# Antibody Fv designs against a bacterial plasmid maintenance system killer protein

Target, plasmid maintenance system killer: MVARIKPQHRSKIYRLLDGLSAAETLKDLDIPGWNLHRLKGKPIRYALKVQKNWRVTFAWKDGEAHEVDYEDYH

Starting VH and VL, each numbered sequentially: VH: EVQLVESGGGLVQPGRSLTLSCGASGFTFSTAPMHWVRQAPGKGLEWVSGIEGRVRLTGYADSVKGRFIISRDNAKNSLYLHMRSLTAEDTALYYCAKRPSRLGGFGRALAYWGQGTLVTVSS VL: QSVLTQPPSVSAAPGQKVAISCSGSTSNIGYLGVSWYQQFPGTAPKLLLYDNNKRPSGIPDRFSGSKSGTSATLGITGLQTGDEAVYFCSTPDDNVVGILFGGGTKLTVL

Here is the predicted structure of the unmutated complex.
Amino acid sequence: MVARIKPQHRSKIYRLLDGLSAAETLKDLDIPGWNLHRLKGKPIRYALKVQKNWRVTFAWKDGEAHEVDYEDYH
Amino acid sequence: EVQLVESGGGLVQPGRSLTLSCGASGFTFSTAPMHWVRQAPGKGLEWVSGIEGRVRLTGYADSVKGRFIISRDNAKNSLYLHMRSLTAEDTALYYCAKRPSRLGGFGRALAYWGQGTLVTVSS
Amino acid sequence: QSVLTQPPSVSAAPGQKVAISCSGSTSNIGYLGVSWYQQFPGTAPKLLLYDNNKRPSGIPDRFSGSKSGTSATLGITGLQTGDEAVYFCSTPDDNVVGILFGGGTKLTVL
Repeated sequence: MVARIKPQHRSKIYRLLDGLSAAETLKDLDIPGWNLHRLKGKPIRYALKVQKNWRVTFAWKDGEAHEVDYEDYH
Repeated sequence: EVQLVESGGGLVQPGRSLTLSCGASGFTFSTAPMHWVRQAPGKGLEWVSGIEGRVRLTGYADSVKGRFIISRDNAKNSLYLHMRSLTAEDTALYYCAKRPSRLGGFGRALAYWGQGTLVTVSS
Repeated sequence: QSVLTQPPSVSAAPGQKVAISCSGSTSNIGYLGVSWYQQFPGTAPKLLLYDNNKRPSGIPDRFSGSKSGTSATLGITGLQTGDEAVYFCSTPDDNVVGILFGGGTKLTVL
């Protein structure tokens, strides 16, 4: 993650990262309240909900999350 | 039973490099976030570096950023710390530590620790 | 960078109780959970509490924790001479994977 993280979002982001670390498949991330979804466009990326418009985004390759970022999404 | 065994410590001169290893057993290594924590003689604990499980994400303390590289080899159940440009301030007992994969994202608790490997940086 | 502040030492008699404080900030203890570690001389730290007040298996209930605002407290009741150790608080730091430790508190039971 390269973006500055708001303090009030850190607890949720750490929870999401624990899920990403433990996940063997994308389906493992399909957890209520996380709103796993594929982002439009290329390259293919996925998003998990932090709060309001804020997301943790990532690419999924070889059973691992790559290029994890923290974005204000509109 | 979880076991973490550090190795690779020793006496080195300032400016030199050293690689520490941590052999792991008793758990699924590939999903486990791993950390290096050091303790200078008579001092407190200092987090050095961490690497997540099945997400490509690493972090470093400001005191070691640019000099140290954490890596893992999931096929060998091994964690590494590659240390360059060592100074006397890097003298410490280096611990390998494991977070449980399922700790729910708060606290970042280090539930399991090795015995440590001593690095002494001296002329 | 962020600092967790603990008293350097505390002491109490066997059978008594003691509280060890850990002061942080809104961005760490204010929003994040606190862990506590016990370290005996010559040994690795041992996880004592996580998520402010949760005990791993094998930790007796005379060890307890609490958090208020930007401060956390480790409470130990029924002190035993075997409780003499250094106690560290910990919380995540500004680095996403990073961990902060307090400076440690030496508990003497006398």

All structures here are predicted, and each effect reflects a model's scoring of the interface rather than a measurement.

## VH E to L at position 52, VL V to I at position 96

With VH L52 and VL I96, the design is inferior to the start by the score. In CDR-H2, E52 sits near the like charge of target D18 but hydrogen-bonds to target S21. Leucine removes both the repulsion and the bond, and only grazes target L17 and S21. In CDR-L3, I96 extends its reach from target M1 to I5 and L17, apparently too little to compensate.

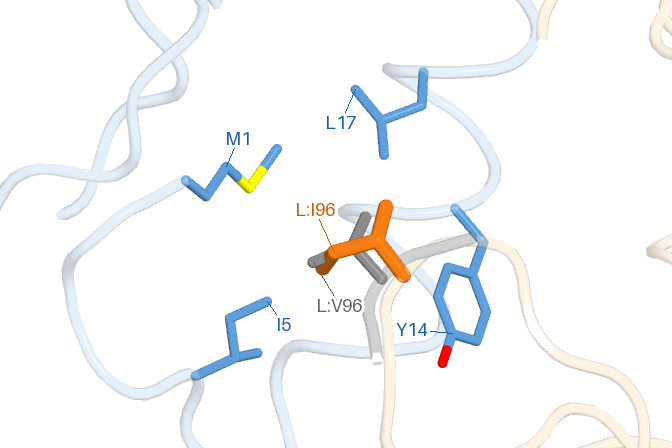
VL V to I at position 96 near target M1, I5, Y14 and L17, with the old side chain gray, the new one orange and the target blue. These views use one predicted model apiece and draw its polar contacts as dashes; some don't hold up in repeat predictions, and the text doesn't count them.

## VH E to W at position 52, F to S at position 106, R to L at position 108

The combination of VH W52, S106 and L108 is computed to be unfavorable. Tryptophan lies against target L17 and D18, while S106 in CDR-H3 hardly meets the target. L108 keeps the contact with target Y14 but gives up arginine's salt bridge to target D18. VH G53 and R54 also lose backbone hydrogen bonds to target S21, so several losses may contribute.

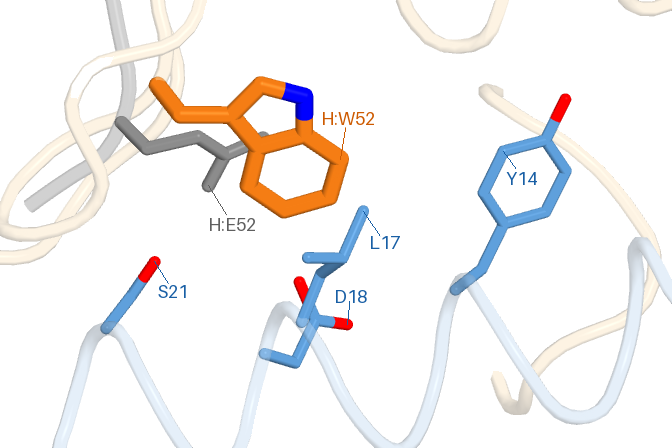
VH E to W at position 52 beside target Y14, L17, D18 and S21.

## VH R to P at position 56, R to L at position 108

Pairing VH P56 with L108 is far inferior by the score, and the model cannot place the antibody reliably. R56 in CDR-H2 normally forms a salt bridge with target E64, pairs backbones with A65 and rests on H66. Proline has neither a charge nor a backbone NH, so it plausibly disrupts this attachment to the target's strand.

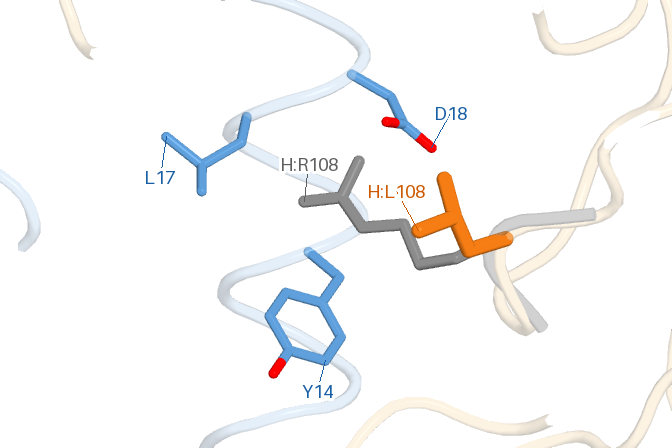
VH R to L at position 108, overlaid on the earlier design's pose, with target Y14, L17 and D18.

## VH E to W at position 52, R to L at position 102, VL V to T at position 97

The design with VH W52, VH L102 and VL T97 is superior to the start by the score. W52 replaces an acid near target D18 with a broad ring covering Y14, L17 and D18 on the target's helix. L102 in CDR-H3 also meets target D18, where arginine had no stable contact. VL position 97 makes no lasting contact either way.

The added packing probably helps, though the earlier W52 design shows that tryptophan does not guarantee a gain. All three mutations carry forward in the best design so far.

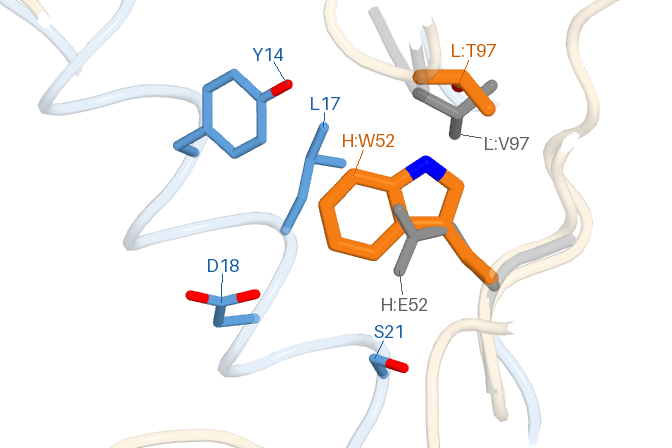
VH E to W at position 52 and VL V to T at position 97, with target Y14, L17, D18 and S21.

## VH W to L at position 52, R to E at position 54

Introducing VH L52 and E54 is computed to be strongly unfavorable, and no dependable pose emerges. Leucine offers the helix less surface than tryptophan. R54 in CDR-H2 lies against target E24 and E64 and hydrogen-bonds to the backbone of target A23 and G63. Glutamate would probably be repelled in such acidic surroundings.

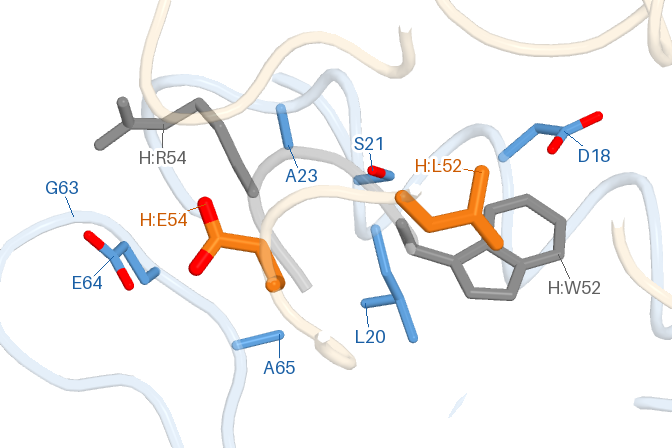
VH R to E at position 54 and W to L at position 52, with target D18, L20, S21, A23, G63, E64 and A65.

## VH P to S at position 33, R to Q at position 56, R to Y at position 99

With VH S33, Q56 and Y99, the design is far inferior to the best design so far by the score. Q56 still touches target H66, but the salt bridge to E64 becomes a hydrogen bond and the backbone pairing with A65 disappears. Y99 in CDR-H3 loses the salt bridge to target D18, and S33 in CDR-H1 loses a faint touch on target S21. Removing two charge pairs is a likely cause.

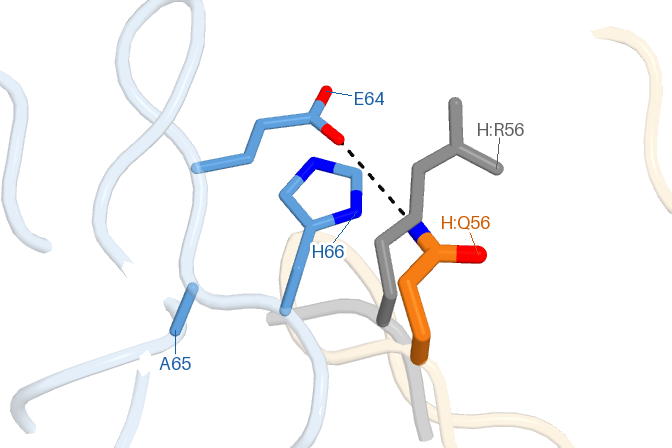
VH R to Q at position 56 beside target E64, A65 and H66.

## VH P to G at position 33, R to K at position 108

VH G33 together with K108 is computed to be unfavorable. Lysine rests on target Y14 as arginine does, and glycine gives up only proline's marginal contact with target S21. VH V55 also slips off target A65. These small changes explain little, although proline may help by stiffening its loop.

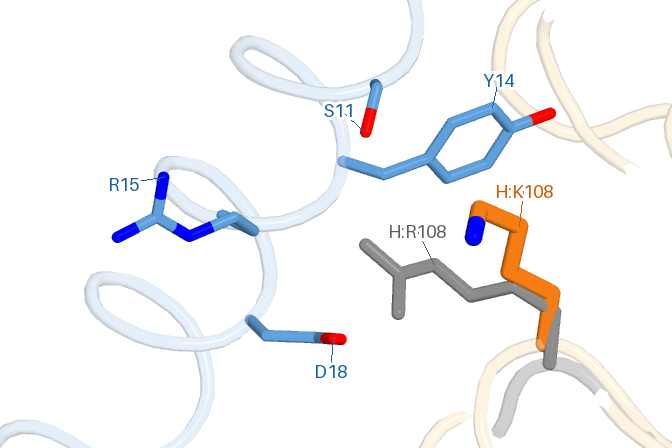
VH R to K at position 108 near target S11, Y14, R15 and D18.

## VH P to L at position 100, VL S to L at position 27

By the score, the design carrying VH L100 and VL L27 is superior. In CDR-L1, leucine packs against target P7, a nonpolar partner, whereas serine's contact was a backbone hydrogen bond to target R10. VH position 100 has no persistent contact before or after, and a few VH contacts elsewhere fade. L27 offers the more visible explanation, but an indirect effect of L100 is possible. Both join the best design so far.

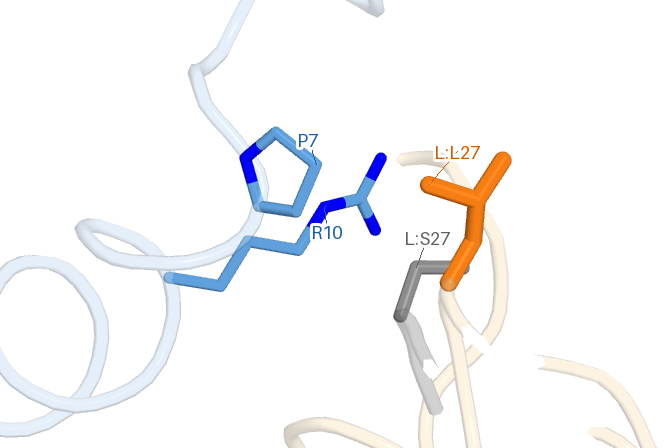
VL S to L at position 27 beside target P7 and R10.

## VH W to E at position 52, V to I at position 55

Combining VH E52 with I55 is computed to be highly unfavorable. Glutamate regains its hydrogen bond to target S21, but trades the ring's packing for like charge beside target D18. I55 keeps valine's contacts with target L20, S21 and A65 and adds L17, which VH L57 stops touching. Position 52 seems the likelier cause, though the mutations are not separated.

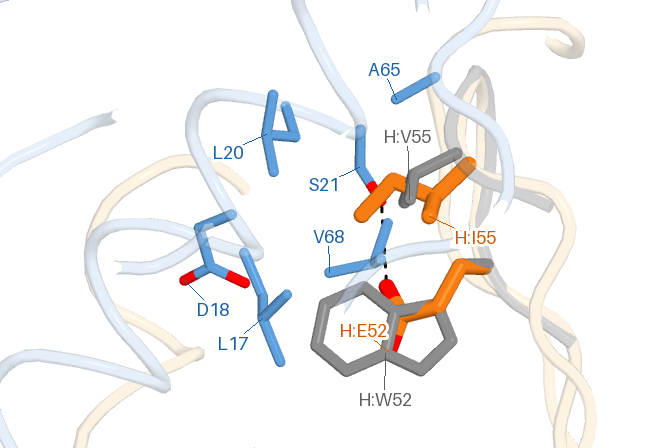
VH V to I at position 55 and W to E at position 52, with target L17, D18, L20, S21, A65 and V68.

## VH W to V at position 52, V to I at position 55, VL V to F at position 96

The design with VH V52, VH I55 and VL F96 is far inferior by the score, and its placement is uncertain. Valine is probably too short to replace tryptophan across target L17, D18 and S21. Phenylalanine may crowd the patch of target M1, Y14 and L17 that VL V96 occupies.

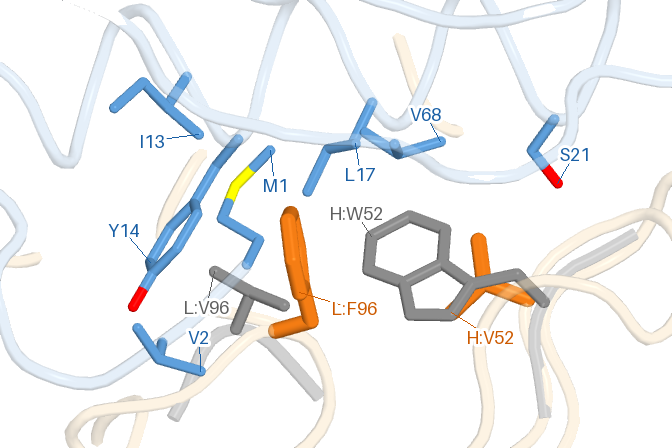
VL V to F at position 96 and VH W to V at position 52, overlaid on the earlier pose, with target M1, V2, I13, Y14, L17, S21 and V68.

## VH G to F at position 53, F to I at position 106, VL D to N at position 93

VH F53, VH I106 and VL N93 together are computed to be strongly unfavorable, leaving no trustworthy pose. G53 brings the CDR-H2 backbone close enough to hydrogen-bond with target S21, and a bulky ring may prevent that approach. The other mutations replace F106, which skims target S11 and Y14, and D93, which has a backbone hydrogen bond with target R10.

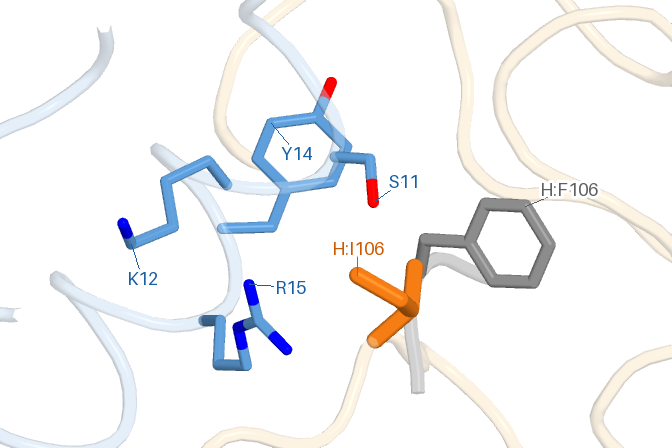
VH F to I at position 106 near target S11, K12, Y14 and R15.

## VH R to N at position 54, VL Y to L at position 31, P to H at position 92

With VH N54, VL L31 and VL H92, the design is far inferior by the score. Asparagine preserves the backbone pairing with target S21 and A65 but no longer reaches E24, G63 or E64, suggesting that arginine's length and charge matter. L31 keeps target P7 and loses Q8, while H92 stays on target Y14. VL L32 and D93 also lose contact with target R10, so both chains may contribute.

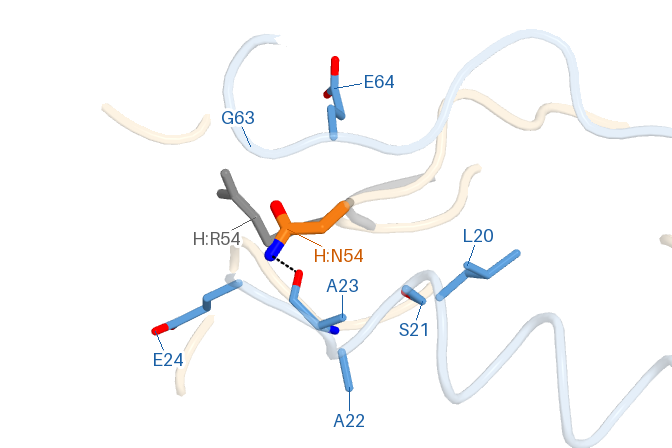
VH R to N at position 54 with target L20, S21, A22, A23, E24, G63 and E64.

## VH P to S at position 33, R to F at position 56

The pairing of VH S33 and F56 is computed to be very unfavorable, and the model finds no convincing arrangement. Phenylalanine cannot supply the salt bridge to target E64. The result fits a need for R56, but S33 also accompanies the earlier Q56 and may share responsibility.

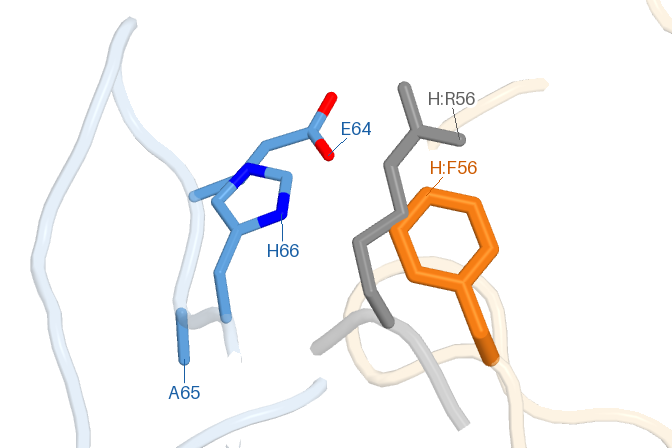
VH R to F at position 56 beside target E64, A65 and H66.

## VH R to K at position 99, VL Y to A at position 31

VH K99 with VL A31 is about level with the best design so far by the score, and neither mutation is kept. Lysine maintains the salt bridge to target D18, suggesting that positive charge is the main requirement. Alanine still touches target P7 but loses Q8, so the tyrosine ring appears dispensable.

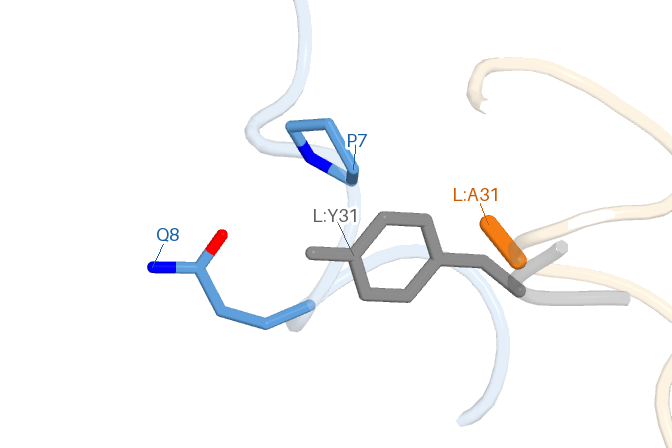
VL Y to A at position 31 beside target P7 and Q8.

## VH R to Y at position 54, F to I at position 106

The design bearing VH Y54 and I106 is far inferior by the score and has no reliable pose. Tyrosine removes the positive charge between target E24 and E64 and probably cannot reproduce arginine's hydrogen bonds. I106 also appears in an earlier design with an uncertain pose, so it may contribute.

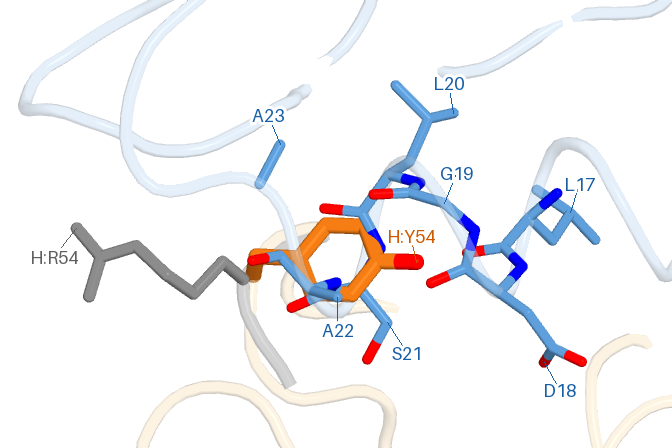
VH R to Y at position 54, overlaid on the earlier pose, with target L17, D18, G19, L20, S21, A22 and A23.

## VH F to T at position 106, VL D to G at position 93

Together, VH T106 and VL G93 are computed to be favorable. Threonine settles against target S11 and R15, where phenylalanine only brushed the helix. G93 retains the backbone hydrogen bond to target R10, and VL V96 exchanges target L17 for V2. Threonine's compact, polar side chain may suit this surface, though the designs with serine or isoleucine here bring no gain and glycine could also contribute. Both mutations are kept.

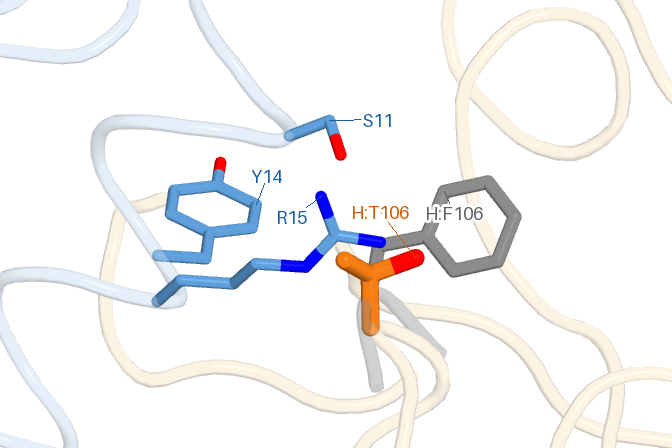
VH F to T at position 106 beside target S11, Y14 and R15.

## The resulting design

The best design overall carries VH W52, L100, L102 and T106 with VL L27, G93 and T97. It is far superior to the start by the score, and its interface is predicted with confidence.

Final VH and VL: VH: EVQLVESGGGLVQPGRSLTLSCGASGFTFSTAPMHWVRQAPGKGLEWVSGIWGRVRLTGYADSVKGRFIISRDNAKNSLYLHMRSLTAEDTALYYCAKRLSLLGGTGRALAYWGQGTLVTVSS VL: QSVLTQPPSVSAAPGQKVAISCSGSTLNIGYLGVSWYQQFPGTAPKLLLYDNNKRPSGIPDRFSGSKSGTSATLGITGLQTGDEAVYFCSTPGDNVTGILFGGGTKLTVL

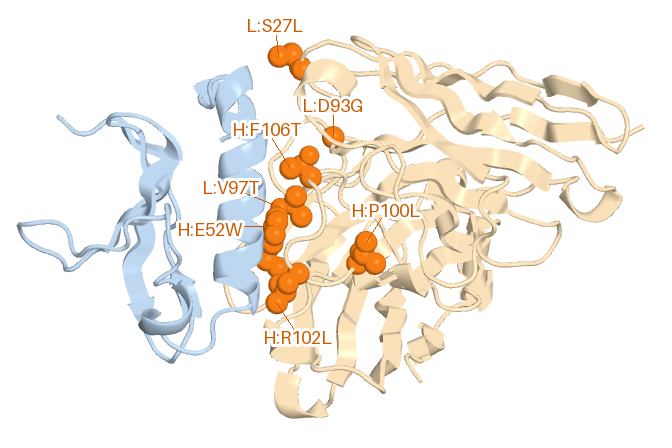
The whole final complex, with the target pale blue, the binder pale orange and side chains that differ from the start as orange spheres.

## What the target wants from a binder

The predictions favor a CDR-H2 that bridges the target's helix and strand. VH W52 covers target L17 and D18, G53 lies close against S21, and V55 and L57 pack on L20 and L17. Long, positive side chains suit VH positions 54 and 56, beside target E24 and E64, with their backbones pairing with target A65.

Along the helix, the predictions favor arginine or lysine at VH position 99 for target D18, R108 on target Y14, and T106 against target S11 and R15. VL supplies nonpolar packing through L27 on target P7, L32 and P92 on Y14, and V96 on M1, V2 and Y14.

They disfavor acids at VH positions 52 and 54, smaller replacements for W52, bulk at position 53, and loss of P33, R54, R56 or R108. Because every design combines mutations, these individual preferences remain inferences.